The surface this antibody Fv covers is a patch of beta strands and neighbouring loops, where exposed backbone and polar side chains mingle with hydrophobic ones. It belongs to an ATP synthase F1 complex delta/epsilon subunit N-terminal domain-containing protein from unclassified Candidatus Saccharibacteria.

Target sequence: MDESETLLSVKIFSPREVYFDGKAQSISAKNDTGQFDILPLHHSFITLLSAGTVSVVQNKGKPKHVEIKKGLLRVKNNQAIVFLDV

Starting design: VH: QVQLQESGPGLVKPSETLSLTCTVSGGSISSIYYKWGWIRQPPGKGLEWIGSIYYSGAASYNPSLKSRVTISVDTSKNQFSLKMNSMTAADTAVYYCAREDYYRLGGSGMYGLRGPLYWGQGTLVTVSS VL: QSALTQPPSVSGAPGQRVAISCTGSSANSIKGNPVHWYQQLPRTAPKLLIYGNSKRPSGVPDRFSGSQSGTSASLVITGLQPEDEADYFCQSYFGINRDAVFGTGTKVTVL

The predicted pose of the binder on its target:
Amino acid sequence: MDESETLLSVKIFSPREVYFDGKAQSISAKNDTGQFDILPLHHSFITLLSAGTVSVVQNKGKPKHVEIKKGLLRVKNNQAIVFLDV
Amino acid sequence: QVQLQESGPGLVKPSETLSLTCTVSGGSISSIYYKWGWIRQPPGKGLEWIGSIYYSGAASYNPSLKSRVTISVDTSKNQFSLKMNSMTAADTAVYYCAREDYYRLGGSGMYGLRGPLYWGQGTLVTVSS
Amino acid sequence: QSALTQPPSVSGAPGQRVAISCTGSSANSIKGNPVHWYQQLPRTAPKLLIYGNSKRPSGVPDRFSGSQSGTSASLVITGLQPEDEADYFCQSYFGINRDAVFGTGTKVTVL
């Protein structure tokens, strides 16, 4: 199994700054329906993110946490991109 | 069907290190959709989560135990392990391994946590001089 | 990290309804996190009974139901049967890392 092709590619950024760019086992966030997780190899979708913590579980190292007020999450082709409106 | 089996010593002396192994059969430990966990239960008492690990090596631990616990995965043997240092009488418990699952939220790519679904039978570890 | 609070015991006659509460503290709130429930028969491993507040795994009878309201959750057993005599544990998650936390456990006695 090729782990680099299996893991999510995650990028979290605003117009001025990149907060995370790397591979992840999962990313978790909150939208208007509540807390949810994104796992690798899934359907494309887009959702607005509610205020809270975006958490990235990496395959090595500690989880990364990014506090947000608003954001947009797009998942496509095993890539999760979080656009922050900070 | 996935089955989990704990193995290791049933008796540990105070201050020594506990080592337990969980062998997974009927399924692969190498899955992006599961976490592999350790939970313990002192005799006559409640359940305490110790920690969980993805097969890639990403682990999380109960903060009250984190300083003395390590969980690891051996994908070639389809096993994961618990190492707990500095054992005391308070650590006497039945130790369980478990597979922790996610479930799909509707038709989207979003998931919710389901928690431990498949459990080993448990192994009693007694800490005694 | 404190366990979630459950009553130590509840009892009922066959056919009756019993309910088990599961509550976090203000410092240990379960609000916004799923609650799971486990049944543990004597000398056996826990068995997942309810997940995601109210969902039943395949094979769990519909007389078991769960719900969550804010910081509290409940397991209800209707049509109580002798085989329901067991220990029941809730489980949820706490903090930014969503560390797992179990309840103190409830013994259900069938009279």

Every structure and binding verdict here comes from computation, not experiment. Numbering runs sequentially along each chain. Binder residues are labelled heavy or light, and unlabelled residues are the target's.

## Round 1: Heavy 109 to 111, light 98

Heavy CDR3 changes G to E at position 109, M to L at 110 and Y to N at 111, alongside light R to H at 98. The glycine skims I38 and F45, the methionine rests against F36 and F45, the tyrosine pairs backbones with D37, and the arginine salt-bridges D37.

This variant is predicted to bind far more weakly than the starting design, our running best. It has no reliable pose, perhaps because so much around D37 changes at once.

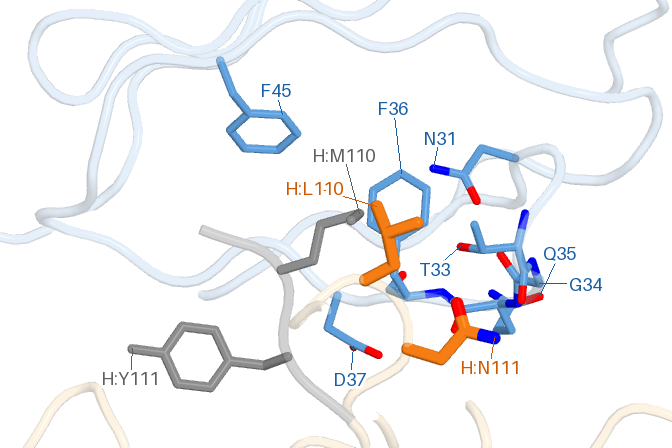
Heavy Y to N at 111 and M to L at 110, overlaid on the earlier pose near F36, D37 and F45, with old side chains gray, new ones orange and target residues blue. Dashes in these pictures mark polar contacts in a single prediction; only those that persist from model to model count as bonds in the text.

## Round 2: Heavy 56, 58 and 105, light 96

The heavy changes are S to T at position 56 and A to R at 58, both near N59, and L to G at 105, against F36. Light I to P at 96 replaces a contact with T53 and H65.

Introducing these sharply decreases predicted affinity. The pose is too uncertain to read, though stripping hydrophobic cover from F36 could contribute.

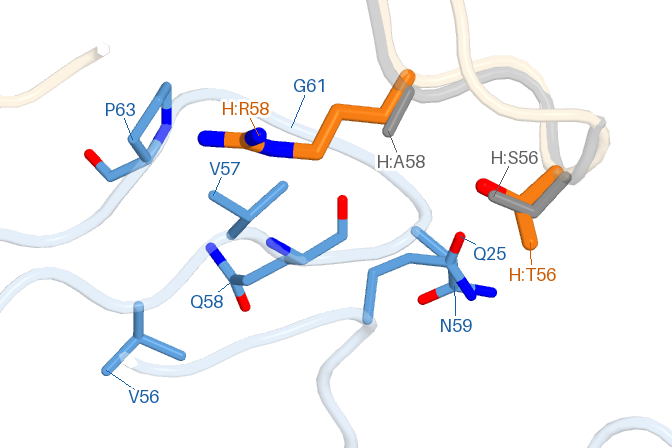
Heavy A to R at 58 and S to T at 56, overlaid on the earlier pose near Q25 and N59.

## Round 3: Heavy 109 and 111, light 98

Heavy G to I at position 109 and Y to V at 111 join light R to S at 98. All three old residues meet D37.

The predicted change in binding is a large decrease, again without a trustworthy pose. Serine cannot form a salt bridge, and the branched replacements may fit the loop poorly.

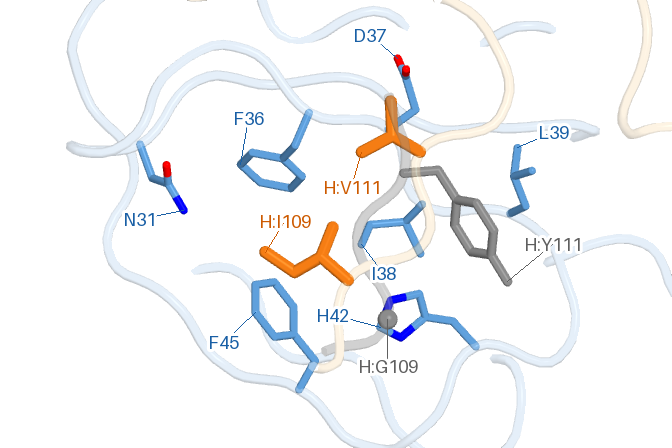
Heavy Y to V at 111 and G to I at 109, with D37, L39 and F45.

## Round 4: Heavy 57 and 111, light 32

Heavy G to L at position 57 and light G to Y at 32 replace glycines that graze N59 and Q35, respectively. Heavy Y to K at 111 removes the ring beside L39 and H42.

The short version: worse predicted binding. The lysine keeps the backbone pairing with D37 but loses H42, suggesting that the ring matters too. The new tyrosine reaches G34, while the leucine finds no lasting partner.

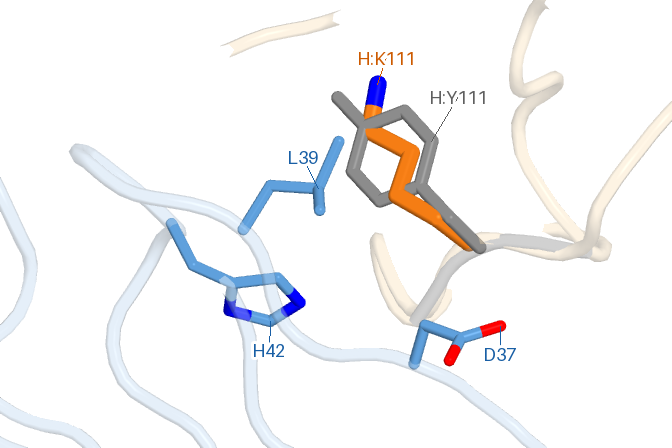
Heavy Y to K at 111, with D37, L39 and H42.

## Round 5: Heavy 104 and 112, light 34 and 94

Heavy R to P at position 104 and G to A at 112 come with light P to S at 34 and F to N at 94. Only the arginine has a steady target contact, a hydrogen bond to H43.

This variant is expected to bind far more strongly, and it becomes the running best. The new residues hardly touch the target, but heavy Y33 settles against P40 and L41, and heavy S56 bonds to the N59 backbone. Proline and alanine restrict backbone motion, so they may steady heavy CDR3, although no single change can take the credit.

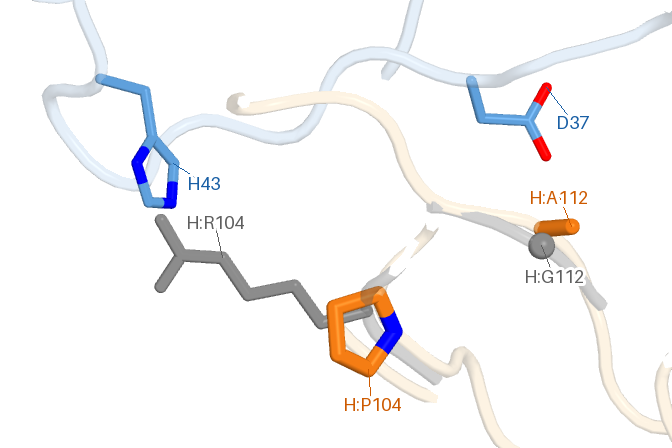
Heavy R to P at 104 and G to A at 112, with D37 and H43.

## Round 6: Heavy 110 and 112, light 31 and 98

Heavy M to G at position 110 removes the side chain against F36 and F45, and A to G at 112 reverts a residue grazing D37. Light K to D at 31 has no contact to lose, while R to H at 98 replaces a partner of S28, Q35, F36 and D37.

Introducing these decreases predicted affinity. Histidine still hydrogen-bonds to S28 and D37, but the salt bridge goes. The backbone at heavy 110 bonds to H42, probably a poor trade for covering two phenylalanines.

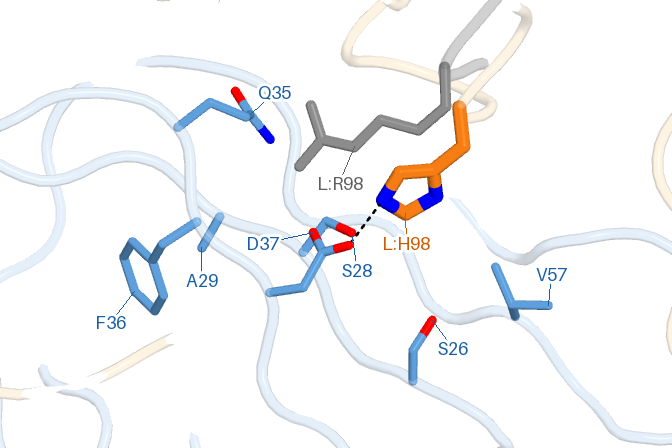
Light R to H at 98, with S28, Q35 and D37.

## Round 7: Heavy 54 and 56, light 96

Heavy Y to L at position 54 replaces a ring against Q25 and V57, and S to Q at 56 alters a hydrogen-bond partner of Q25 and N59. Light I to Q at 96 changes a residue whose backbone bonds to S55.

Predicted binding goes down. The light glutamine adds a bond to E67, but both new heavy residues merely lean on Q25. Heavy CDR2's lost hold on V57 and N59 may outweigh the gain.

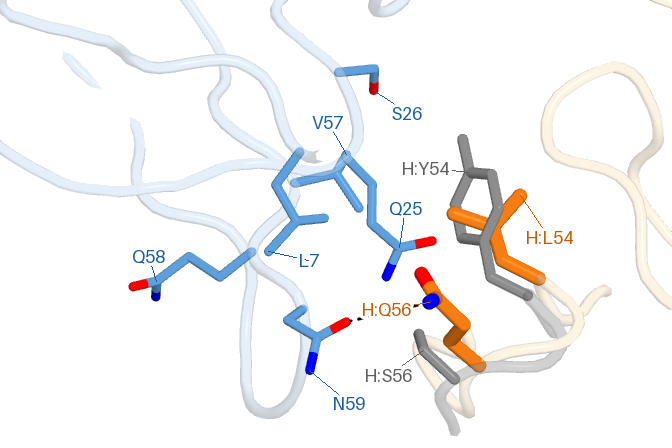
Heavy S to Q at 56 and Y to L at 54, with Q25, V57 and N59.

## Round 8: Heavy 55 and 113, light 32 and 98

Heavy Y to W at position 55 and L to S at 113 alter glancing contacts with E3 and D37, respectively. Light G to N at 32 changes a backbone partner of Q35, and R to K at 98 alters the salt bridge partner of D37.

In short, modelled binding is much worse. Tryptophan meets E3 and asparagine bonds to K30, but the Q35 pairing disappears and lysine only brushes Q35. Charge alone seems unable to replace arginine's branched hydrogen-bonding tip.

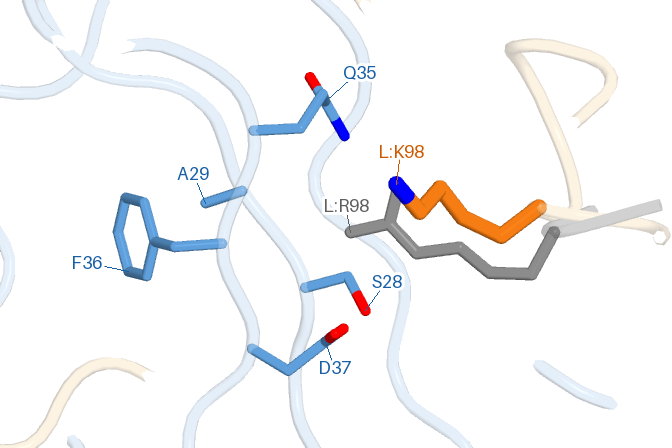
Light R to K at 98, with S28, Q35 and D37.

## Round 9: Heavy 56 and 110, light 99

Heavy S to T at position 56, bonded to Q25 and N59, accompanies M to G at 110, against F36 and F45. Light D to Q at 99 has no steady target contact.

This variant is predicted to bind more weakly. Threonine keeps Q25 but loses N59, and glycine again trades phenylalanine packing for a backbone bond to H42. That echo of round 6 points toward the missing methionine.

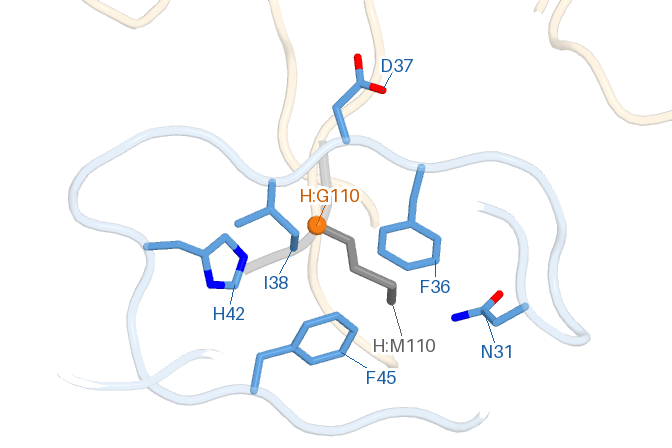
Heavy M to G at 110, with F36, H42 and F45.

## Round 10: Heavy 56 and 109, light 98

Heavy S to P at position 56 removes the hydroxyl near Q25 and N59, and G to V at 109 adds bulk beside H43 and F45. Light R to Q at 98 removes the charge facing D37.

Introducing these greatly decreases predicted affinity. No dependable pose emerges, so crowding and lost polar bonds are only suspects.

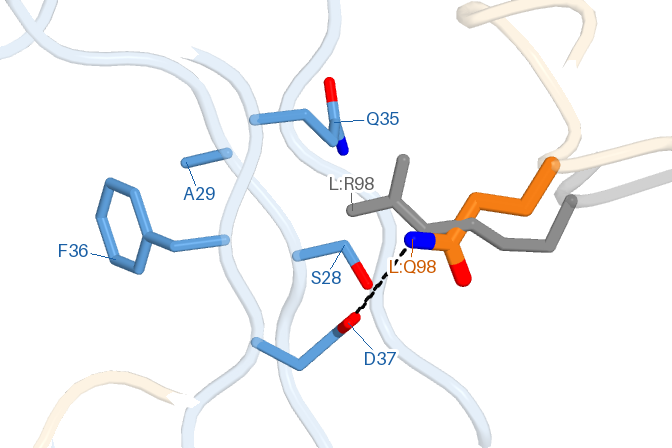
Light R to Q at 98, with S28, Q35 and D37.

## Round 11: Heavy 32, 109 and 113

The changes are all heavy: I to T at position 32, against P40; G to K at 109, skimming H43 and F45; and L to F at 113, grazing D37.

The predicted change is a steep drop in binding. Threonine keeps P40, lysine's backbone bonds to H43, and phenylalanine reaches L39. However, heavy Y33 loses its packing against P40 and L41, so the added bulk may shift neighbouring loops.

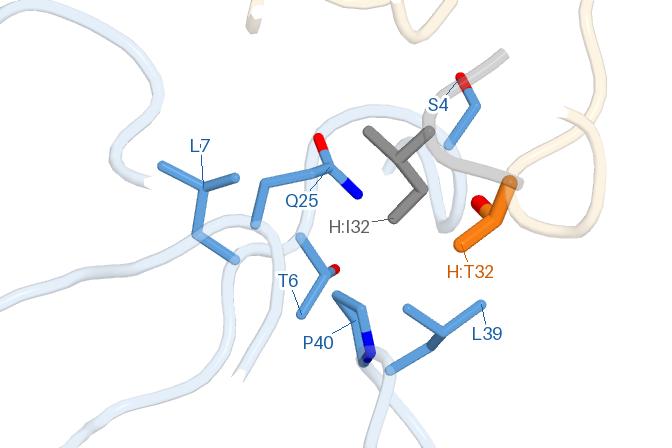
Heavy I to T at 32, with L39 and P40.

## Round 12: Heavy 56 and 114, light 95

Heavy S to T at position 56 returns beside Q25 and N59. With it come heavy R to T at 114, which has no steady target contact, and light G to S at 95, which grazes Q35.

The short version: better predicted binding, and a new running best. Heavy T56 hydrogen-bonds to Q25 and N59, heavy Y54 gains a bond to S26, and heavy I32 regains L41. Better seating of heavy CDR2 may explain it, but this threonine also appeared in rounds 2 and 9, so its company matters.

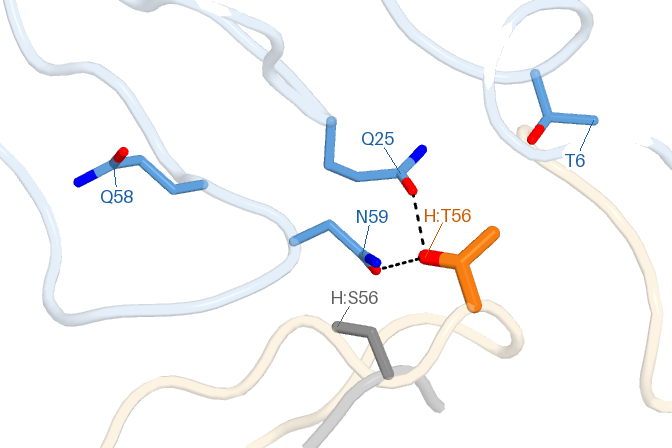
Heavy S to T at 56, with Q25 and N59.

## Round 13: Heavy 58 and 109, light 33

Heavy A to Q at position 58 enlarges a residue against Q25 and N59, and G to W at 109 enlarges one skimming H43 and F45. Light N to S at 33 alters a faint Q35 contact.

This variant is expected to bind far more weakly. Glutamine bonds to the N59 backbone and tryptophan presses against H43 and F45, but heavy Y111 loses its H43 bond. The big ring may disturb a close fit.

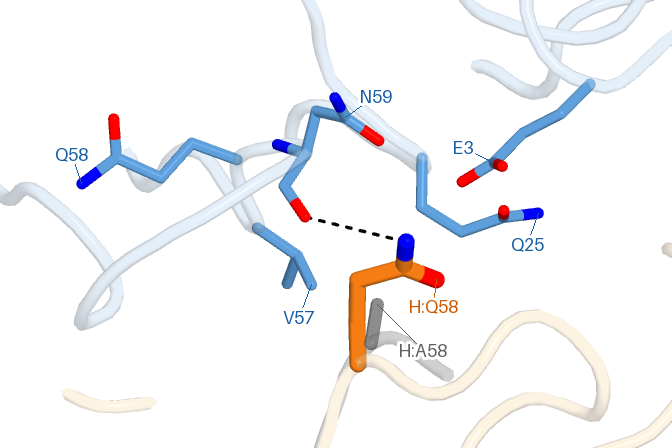
Heavy A to Q at 58, with Q25, V57 and N59.

## Round 14: Heavy 56 and 104, light 95

Three starting residues return: heavy T to S at position 56, bonded to Q25 and N59; heavy P to R at 104, without steady contact; and light S to G at 95, grazing T53.

Introducing these decreases predicted affinity. Arginine regains H43 while heavy Y111 loses it, and the bonds from heavy CDR2 to S26 and N59 vanish. At least one of the replaced residues appears to help.

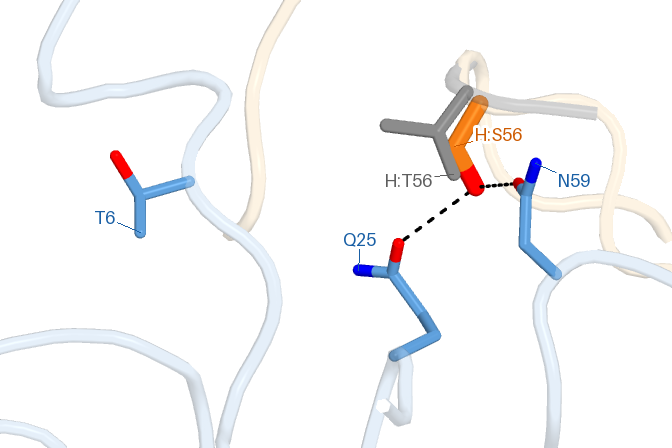
Heavy T to S at 56, with Q25 and N59.

## Round 15: Heavy 54, 111 and 113

Heavy Y to E at position 54 removes a ring touching Q25, S26 and V57, and Y to L at 111 removes one touching L39, L41 and H43. Heavy L to H at 113 alters a slight D37 contact.

Predicted binding falls sharply. Glutamate scarcely reaches Q25, and leucine keeps the D37 pairing but loses L41 and H43. Both sites seem to suit tyrosine's combination of ring and hydroxyl.

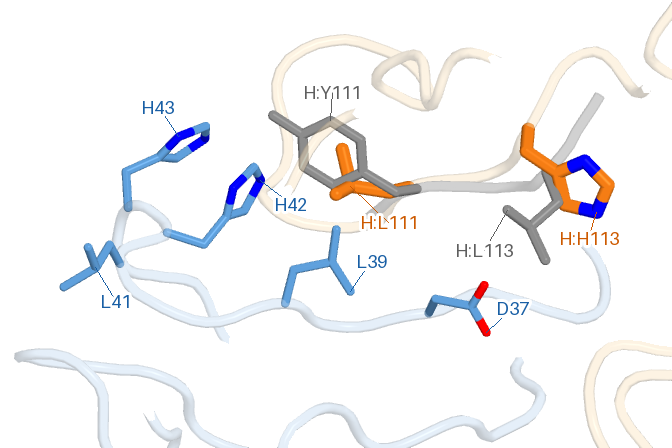
Heavy Y to L at 111 and L to H at 113, with D37, L39, L41 and H43.

## Round 16: Heavy 105, light 32 and 96

Heavy L to Y at position 105 replaces a contact with F36. Light G to S at 32 changes Q35's backbone partner, and I to Y at 96 enlarges a residue brushing T53, H65 and E67.

In short, computed binding is about the same, and the running best stays. The heavy tyrosine trades F36 for a bond to the T33 backbone, serine preserves the Q35 pairing, and the light tyrosine lies across T53, H65 and E67. Gains and losses may cancel.

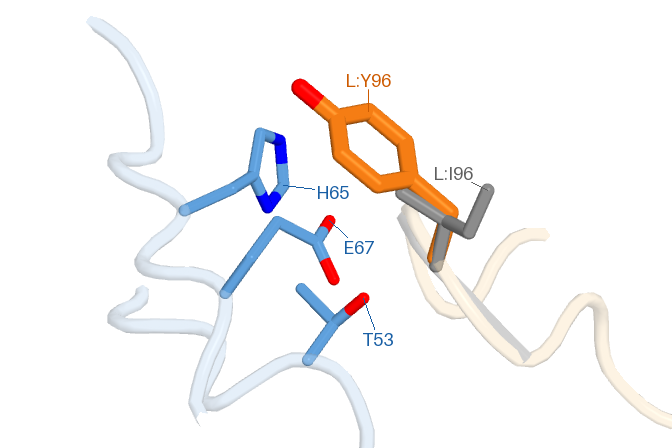
Light I to Y at 96, with T53, H65 and E67.

## Round 17: Heavy 110, light 34 and 97

Heavy M to I at position 110 puts a branched side chain against F36 and F45. Light S to N at 34 has no contact to lose, and N to F at 97 replaces a faint one with H65.

This variant is predicted to bind far more weakly. Isoleucine keeps both phenylalanines and adds I38, and the new ring meets H65, so local contacts don't explain the drop. Heavy I32, Y33 and Y111 all lose L41, hinting at a shifted fit.

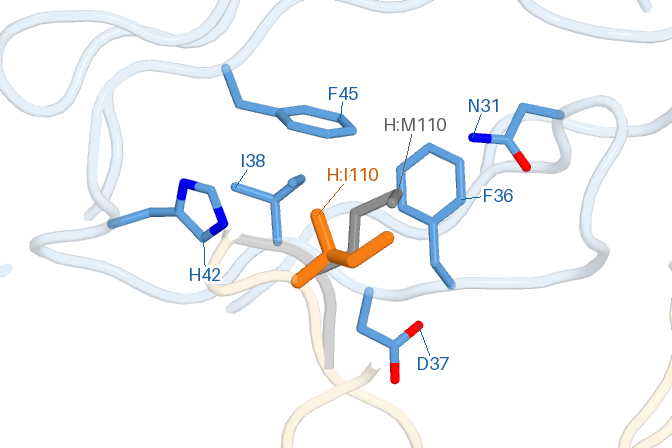
Heavy M to I at 110, with F36, I38 and F45.

## Round 18: Heavy 33 and 109, light 33

Heavy Y to N at position 33 removes a ring against L41, and G to A at 109 adds a methyl beside H43 and F45. Light N to R at 33 lengthens a residue grazing Q35.

Introducing these greatly decreases predicted affinity. Alanine and arginine lean more closely on those same neighbours, but heavy positions 32 and 33 lose L41, and heavy Y102 loses its bond to D37. The missing ring and the added methyl are both plausible causes.

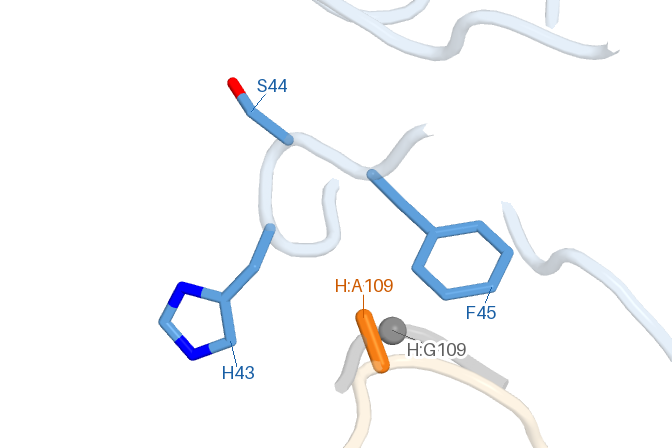
Heavy G to A at 109, with H43 and F45.

## What this target wants

The best design is round 12's, predicted to bind far better than the start, with a confidently modelled interface. It carries only the changes from rounds 5 and 12.

Final design: VH: QVQLQESGPGLVKPSETLSLTCTVSGGSISSIYYKWGWIRQPPGKGLEWIGSIYYTGAASYNPSLKSRVTISVDTSKNQFSLKMNSMTAADTAVYYCAREDYYPLGGSGMYALTGPLYWGQGTLVTVSS VL: QSALTQPPSVSGAPGQRVAISCTGSSANSIKGNSVHWYQQLPRTAPKLLIYGNSKRPSGVPDRFSGSQSGTSASLVITGLQPEDEADYFCQSYNSINRDAVFGTGTKVTVL

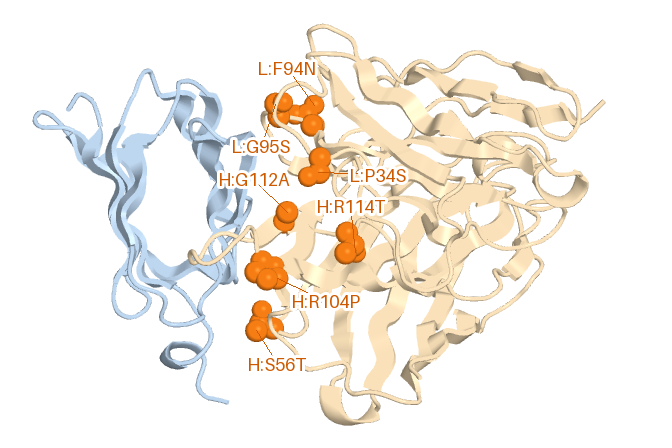
The final complex, target pale blue and binder pale orange, with side chains that differ from the start as orange spheres.

The predictions favor backbone pairing along the target's strand, from light G32 to Q35 and heavy Y111 to D37, with heavy Y102 also bonding to D37. They favor hydrophobic cover on both sides: heavy L105 and M110 over F36, with the methionine reaching F45, and heavy I32, Y33 and Y111 around L41. Near Q25, S26 and N59, they favor tyrosine at heavy 54 and a small hydroxyl side chain at heavy 56. Arginine is preferred at light 98, although it ends up against S28 and Q35 without its salt bridge.

Changes always came in groups, so individual lessons are inferences. Still, every variant replacing heavy G109, M110, Y111 or Y54, or light R98, is predicted to bind worse. The predictions favor keeping those residues, avoiding any added bulk at heavy 109, and tuning nearby loop positions that hardly touch the target.